The target is endonuclease VIII from Gammaproteobacteria, a DNA repair enzyme that removes oxidized bases. The sequence used here may cover only one domain.

Target sequence: MPEGPEIRRAADKLEAAIKGEPLTDAWFAFPQLQPYQSLLIGQRVTHIATRGKALLTHFSGGLTLYSHNQLYGVWRVVDAGEQPASNRVLRVRLQTARKAILLYSASDIEMLTAEQVAHHPFLLRVGQMCWI

The binder is a 122-residue nanobody, starting from: QVQLVESGGGLVQPGGSLRLSCAASGFTFRISAMGWYRQAPGKQRELVARFIRGDGAYYADSVKGRFTISGDNAKNTVYLQMNSLKPEDTAVYYCNANELDLGETPKVFEYWGQGTQVTVSS

This is the structural model for those sequences.
């Protein structure tokens, strides 16, 4: 699938920017995600996995941010503290001392436990547990 | 109900030391992170140090090498050893804790202590 290699390349760029560095700031537009902002400070992104068109951003404290760009979502890498001008709606900002990654326009964003990642219907490669 | 009990603040001379403690009680779920923020007059509250269960300690650059956070997991208590104190460390220090419910959907709760004054004065 063309999405698979393209999604992996995007994840690689995001990992290159922030993986392994402590988060100094975390910001979420959606109210249901905002409680996680304080929890994530000081944690690190350990890796960013791909599953189909979704990204799974794993944090060292054990939670995983699920995101799916659909037709509109865009990730951008910037320097820490940079606030680029954009017509798009910011949804996620994850910042380290050096860099930040910004997700614009996406609406399919959830915080998951490891168990939820293992059993999430959309995240299964064949499309859902019901196919297996 | 959840309570964060802080102790250890006070007045010290530059170069001195203080040890803060913060104990959490009354939580229903697991305390997943605990630490310290500080706020000086006219400034925004800033993270100082944070202990993350299952991960480790994080320090703001301004305190690295001078402050040490440690924890007693059995008591849900963290300590902040503050050495080589400087006048710019003067602030109200607030204990902060995150409680994490790992049910079907994770939920995070955040709690704050009432603060303890640390004053470093020559």
């Amino acid at each position: 699938m063309p999405e698979g290699p393209e999604i992996r390349r995007a994840a690689d760029k995001l990992e290159a920017a922030i993986k392994g560095e402590p988060l100094t700031d975390a910001w979420f537009a959606f109210p249901q995600l905002q409680p996680y902002q304080s929890l994530l400070i000081g944690q690190r992104v350990t890796h960013i996995a791909t599953r189909g068109k979704a990204l799974l951003t794993h944090f060292s404290g054990g939670l995983t941010l699920y995101s799916h760009n659909q037709l509109y979502g865009v990730w951008r890498v910037v320097d820490a503290g940079e606030q680029p001008a954009s017509n798009r709606v910011l949804r996620v900002r994850l910042q380290t001392a050096r860099k930040a990654i910004l997700l614009y326009s996406a609406s399919d964003i959830e915080m998951l436990t490891a168990e939820q990642v293992a059993h999430h219907p959309f995240l299964l490669r064949v499309g859902q547990m019901c196919w297996i | 109900q959840v309570q964060l009990v802080e102790s250890g603040g006070g007045l010290v001379q530059p170069g001195g030391s203080l040890r803060l403690s913060c104990a959490a009680s009354g939580f229903t779920f697991r305390i997943s992170a605990m630490g310290w923020y500080r706020q000086a007059p006219g400034k925004q509250r800033e993270l100082v140090a944070r202990f993350i269960r299952g991960d480790g300690a994080y320090y703001a650059d301004s305190v690295k090498g001078r402050f040490t956070i440690s924890g007693d997991n059995a008591k849900n208590t963290v300590y902040l050893q503050m050495n080589s104190l400087k006048p710019e460390d003067t602030a109200v220090y607030y204990c902060n804790a995150n409680e994490l419910d790992l049910g079907e959907t994770p939920k995070v709760f955040e709690y704050w202590g009432q603060g303890t004054q640390v004053t470093v004065s020559s």

Numbering runs sequentially along each chain and follows no antibody scheme. The site on the target includes a helical stretch with P35, Y36, S38 and L39, a loop from I41 to R44, and loop residues P22 and S60. Strand residues L63, M111 and L112 extend it toward T113 and Q116. All structures and binding effects here are computed predictions, not measurements.

What does E104P do in the binder's CDR3, where the backbone of E104 hydrogen-bonds to target Q116?

Result: The design ranks about the same, and the mutation is not kept. Proline preserves the backbone bond, though binder P106 loses contact with target L63. The glutamate side chain appears to contribute little.

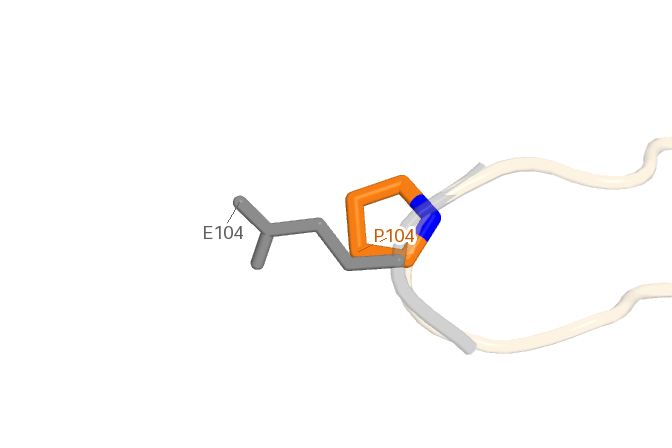
E104P is shown with the old side chain gray and the new one orange; target residues, blue in the close-ups, are too distant to be drawn here. In every panel, a dashed line is a polar contact in that particular model; the discussion ignores those that don't recur across predictions.

What about N98E, at a CDR3 asparagine that hydrogen-bonds to target S38 and rests against L39?

Result: The predicted effect is strongly negative, and the starting sequence remains the working design. The nanobody can no longer be placed reliably on the target. A likely reason is the cost of burying a charge beside the hydrophobic L39.

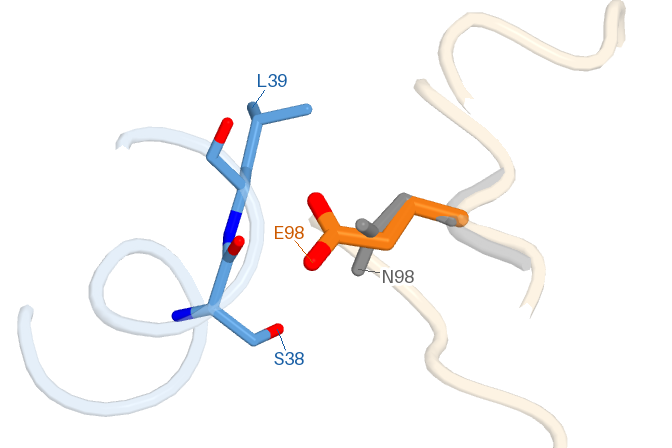
N98E is overlaid on the earlier design's pose, beside target S38 and L39.

How does Y58N fare in CDR2, where the tyrosine lies against target P22 and G42?

Result: This design is expected to be a much weaker binder and is dropped. No dependable binding arrangement emerges. Proline and glycine offer a surface suited to a flat ring, which a small polar amide probably cannot cover.

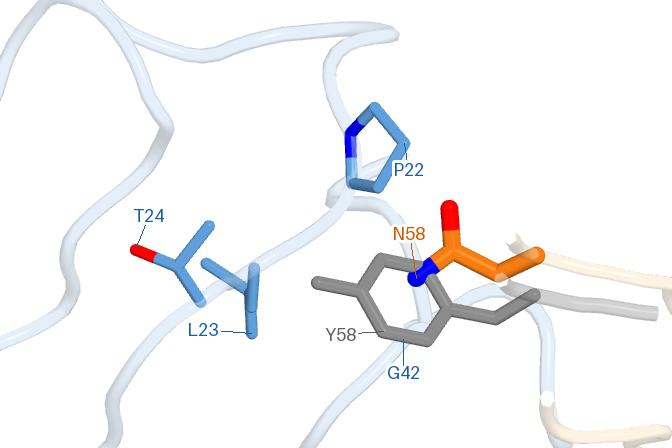
Y58N is shown with target P22, L23, T24 and G42.

What happens when N98E is paired with T105I? In CDR3, N98 contacts target S38 and L39, while T105 only grazes target Q116.

Result: The pair ranks far worse and is discarded. Its position on the target is uncertain. N98E does similar harm alone, so T105I evidently fails to rescue it, and its own effect is unknown.

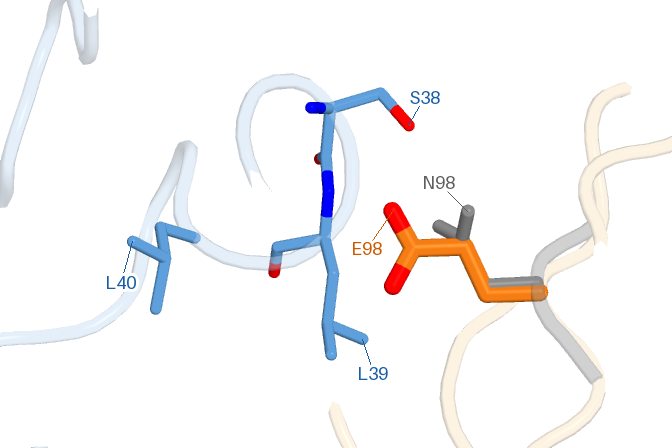
N98E is superimposed on the earlier pose, near target S38, L39 and L40.

What do S32T and L102F do together? S32 in CDR1 lightly brushes target L39, and L102 in CDR3 just reaches target L63 and T113.

Result: The modelled interface deteriorates, and neither mutation is kept. T32 stays marginal, F102 settles against target T113, and binder L100 gains contact with target L63, but binder N98 loses its hydrogen bond to S38. The added bulk may shift CDR3, though neither mutation can be blamed separately.

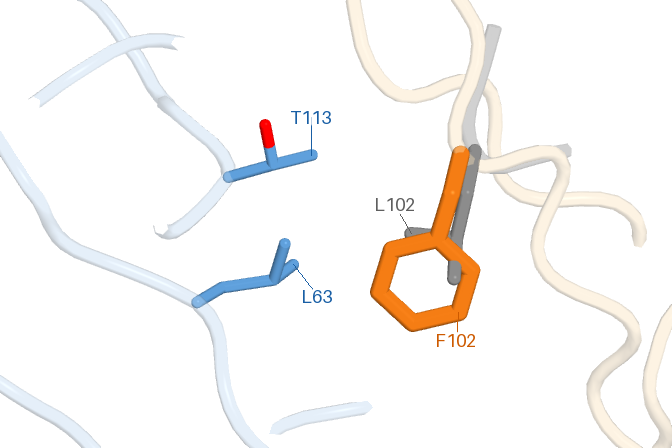
L102F is shown with target L63 and T113.

And A33V with L102N? A33 in CDR1 has only a glancing contact with target L39, as L102 does with target L63 and T113.

Result: The pair is predicted to boost binding and becomes the working design. V33 skims target L39 and Q43, N102 remains at the fringe of L63 and T113, and binder framework residue L47 loses contact with target I41. These contacts do not explain the gain or show which mutation supplies it.

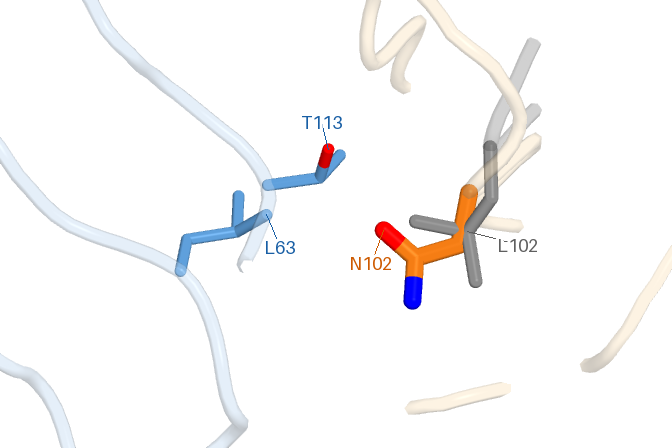
L102N is shown with target L63 and T113.

What does N98I do, replacing the amide that hydrogen-bonds to target S38 and leans on L39?

Result: The modelled interface improves, and I98 joins the working design. Isoleucine gives up the hydrogen bond and fits against both S38 and L39. Binder V33 now presses on L39 as binder V108 leaves it, and L47 regains target I41. Nonpolar cover for this helix appears to be worth more than the polar bond.

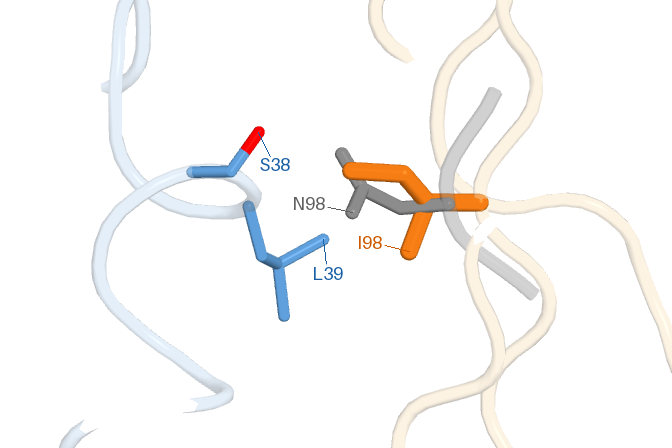
N98I is shown beside target S38 and L39.

How does S32F fare, at the CDR1 serine that just brushes target L39?

Result: It ranks worse, so serine stays. The ring reaches target L39 and G61, but contacts present in the working design disappear: binder V33 with target L39, L100 with L63, and N102 with T113. Phenylalanine probably makes room for itself by displacing its neighbours.

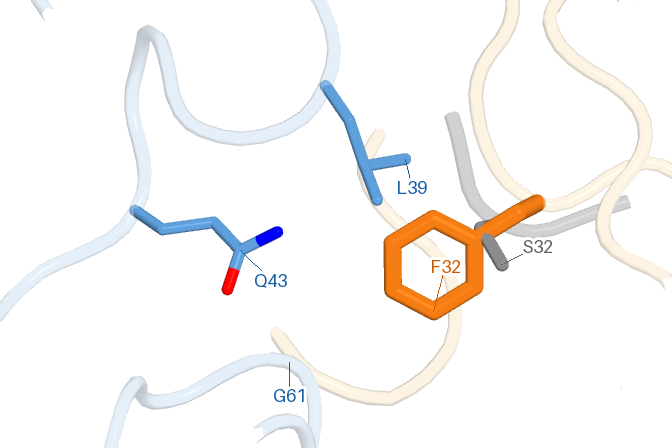
S32F is shown with target L39, Q43 and G61.

What does E104P do now that V33, I98 and N102 are in place? The E104 backbone still hydrogen-bonds to target Q116.

Result: The predicted effect is essentially neutral, and the working design is unchanged. The bond to Q116 survives, as is plausible for an interaction made by the main chain.

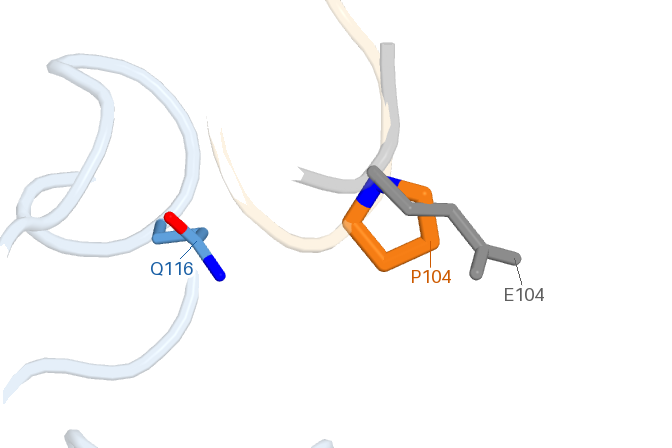
E104P is shown with target Q116.

What about L100S, at a CDR3 leucine that sits against target L63?

Result: The mutation is predicted to diminish binding sharply and is not kept. No reliable pose is found. Serine is too short and polar to replace a contact between leucines, which may help anchor CDR3.

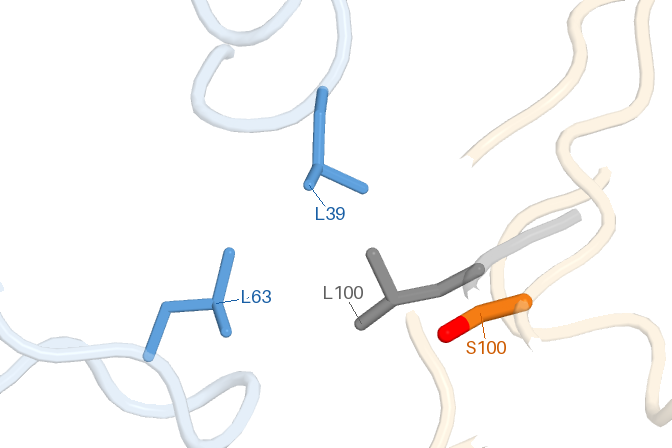
L100S is laid onto the earlier pose, with target L39 and L63.

What follows from E104G, which removes the side chain from the residue whose backbone bonds to target Q116?

Result: This design is expected to be a stronger binder and becomes the working design. G104 loses the hydrogen bond and only skims target T113 and Q116, so direct contacts do not account for the gain. Proline also removes the charge, without benefit, which suggests that glycine helps by allowing a loop shape the other two cannot adopt.

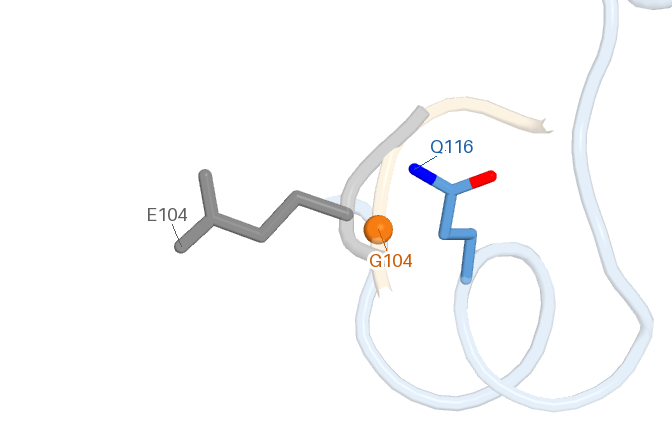
E104G is shown with target Q116.

What do D55Y and E110T do together? D55 in CDR2 forms a salt bridge with target R44 and both touches and hydrogen-bonds to S60, while E110 in CDR3 hydrogen-bonds to target S38.

Result: The predicted effect is negative, and both are dropped. Y55 lies against R44 and S60 without the polar bonds, and T110 makes no lasting contact. Binder Y58 gains target I41, but the new packing apparently does not repay the losses. Each mutation's share is unknown.

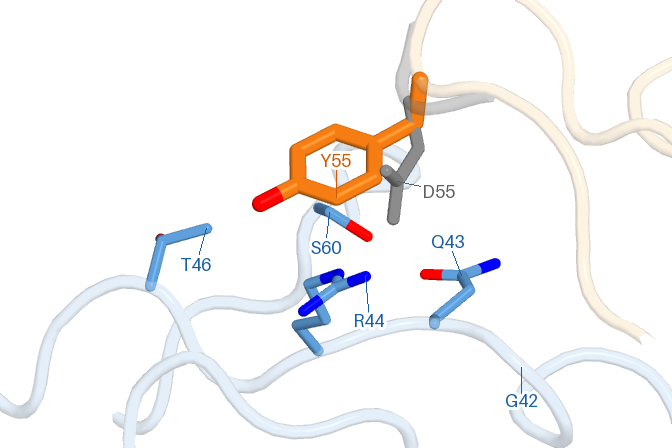
D55Y is shown with target G42, Q43, R44, T46 and S60.

What does I98N do in the design carrying G104? The isoleucine currently fits against target S38 and L39.

Result: The design ranks worse, and I98 stays. Asparagine restores the hydrogen bond to S38 and still touches L39, which binder V108 also regains. This reversal supports the inference that a hydrophobic side chain suits position 98 better.

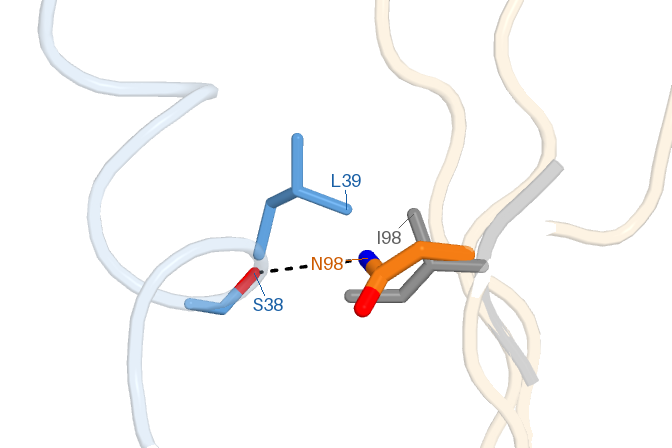
I98N is shown beside target S38 and L39.

How do L100Y and N102D fare together, where L100 rests on target L63 and N102 on target T113?

Result: The modelled interface deteriorates badly, and neither is kept. Y100 still meets L63, but D102 hardly reaches T113, and binder P106 loses its packing against target Y36, L63 and M111. The larger ring may lever the loop away, although the new charge could also contribute.

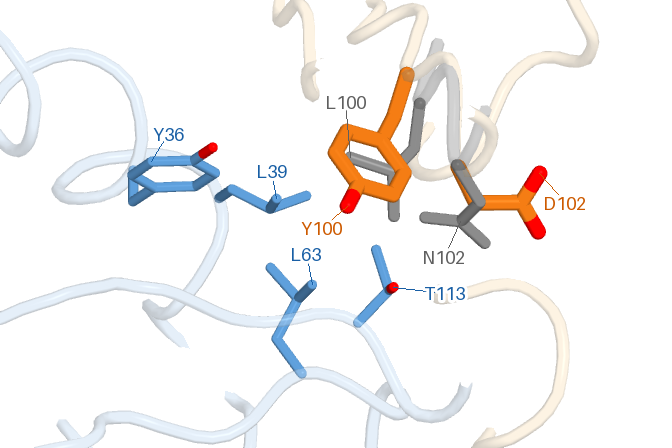
L100Y and N102D are shown with target Y36, L39, L63 and T113.

What about R50M with E110Y? R50 in CDR2 hydrogen-bonds to the backbone of target S38 and I41, and E110 also bonds to target S38.

Result: The pair is expected to give a far weaker binder and is set aside. The complex cannot be modelled with confidence. Methionine cannot donate arginine's hydrogen bonds, and tyrosine may fit poorly at 110, so either or both could be responsible.

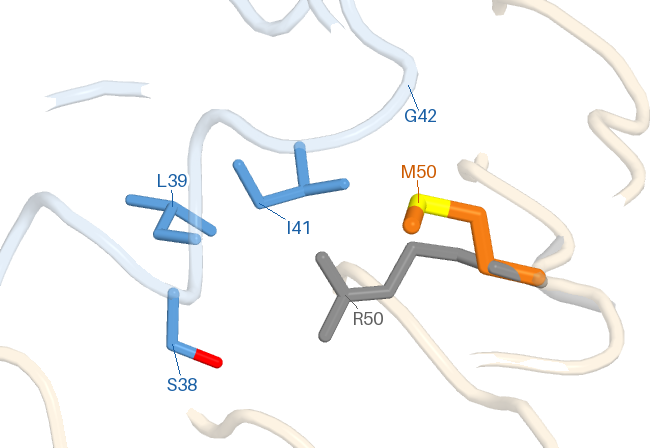
R50M is overlaid on the earlier pose, with target S38, L39, I41 and G42.

What does Y58L do, placing an aliphatic side chain where the ring covers target P22 and G42?

Result: It ranks far worse, and tyrosine stays. L58 keeps G42 but loses P22. Binder R50 gains a hydrogen bond to target S38, while binder I52 and D55 lose their packing on target Q43 and S60, respectively. Taken with Y58N, this suggests that tyrosine's reach and flat shape matter, and that hydrophobicity alone is not enough.

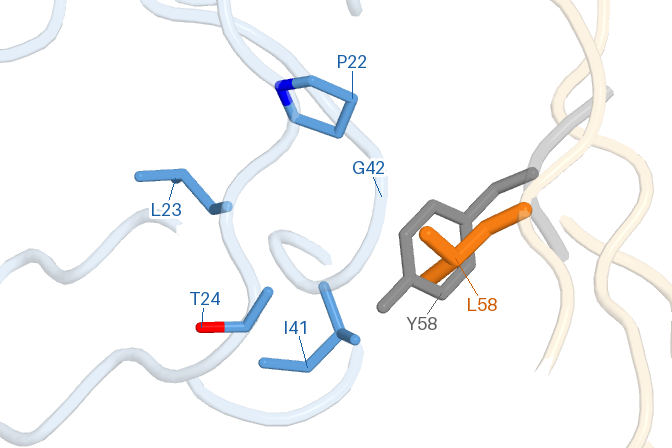
Y58L is shown with target P22, L23, T24, I41 and G42.

The best design overall carries A33V, N98I, L102N and E104G. It ranks far better than the start, and its interface is predicted with confidence.

Final sequence: QVQLVESGGGLVQPGGSLRLSCAASGFTFRISVMGWYRQAPGKQRELVARFIRGDGAYYADSVKGRFTISGDNAKNTVYLQMNSLKPEDTAVYYCNAIELDNGGTPKVFEYWGQGTQVTVSS

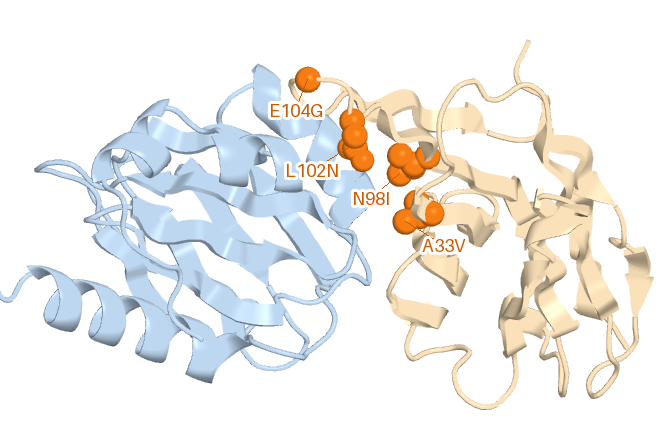
The final complex shows the target in pale blue and the binder in pale orange, with side chains that differ from the start as orange spheres.

What does this target want from a binder?

The predictions favor hydrophobic cover for the target's helix and nearby strands. Binder I98 lies on target S38 and L39, V108 on P35 and Y36, and L100 on L63, while binder P106 spans target Y36, L63 and M111 through T113. Glycine is preferred at binder position 104, and V33 and N102 are supported only as a pair.

Along the target's loops, the predictions favor binder Y58 over target P22 and G42, with binder I52 and L47 packing nearby. They also favor keeping the polar links from binder R50 to the target backbone, D55 to R44 and S60, and E110 to S38, though that evidence comes from paired mutations. In the binder, they argue against glutamate at 98, a small polar residue at 100, tyrosine at 100 combined with aspartate at 102, extra bulk at 32, and loss of the ring at 58.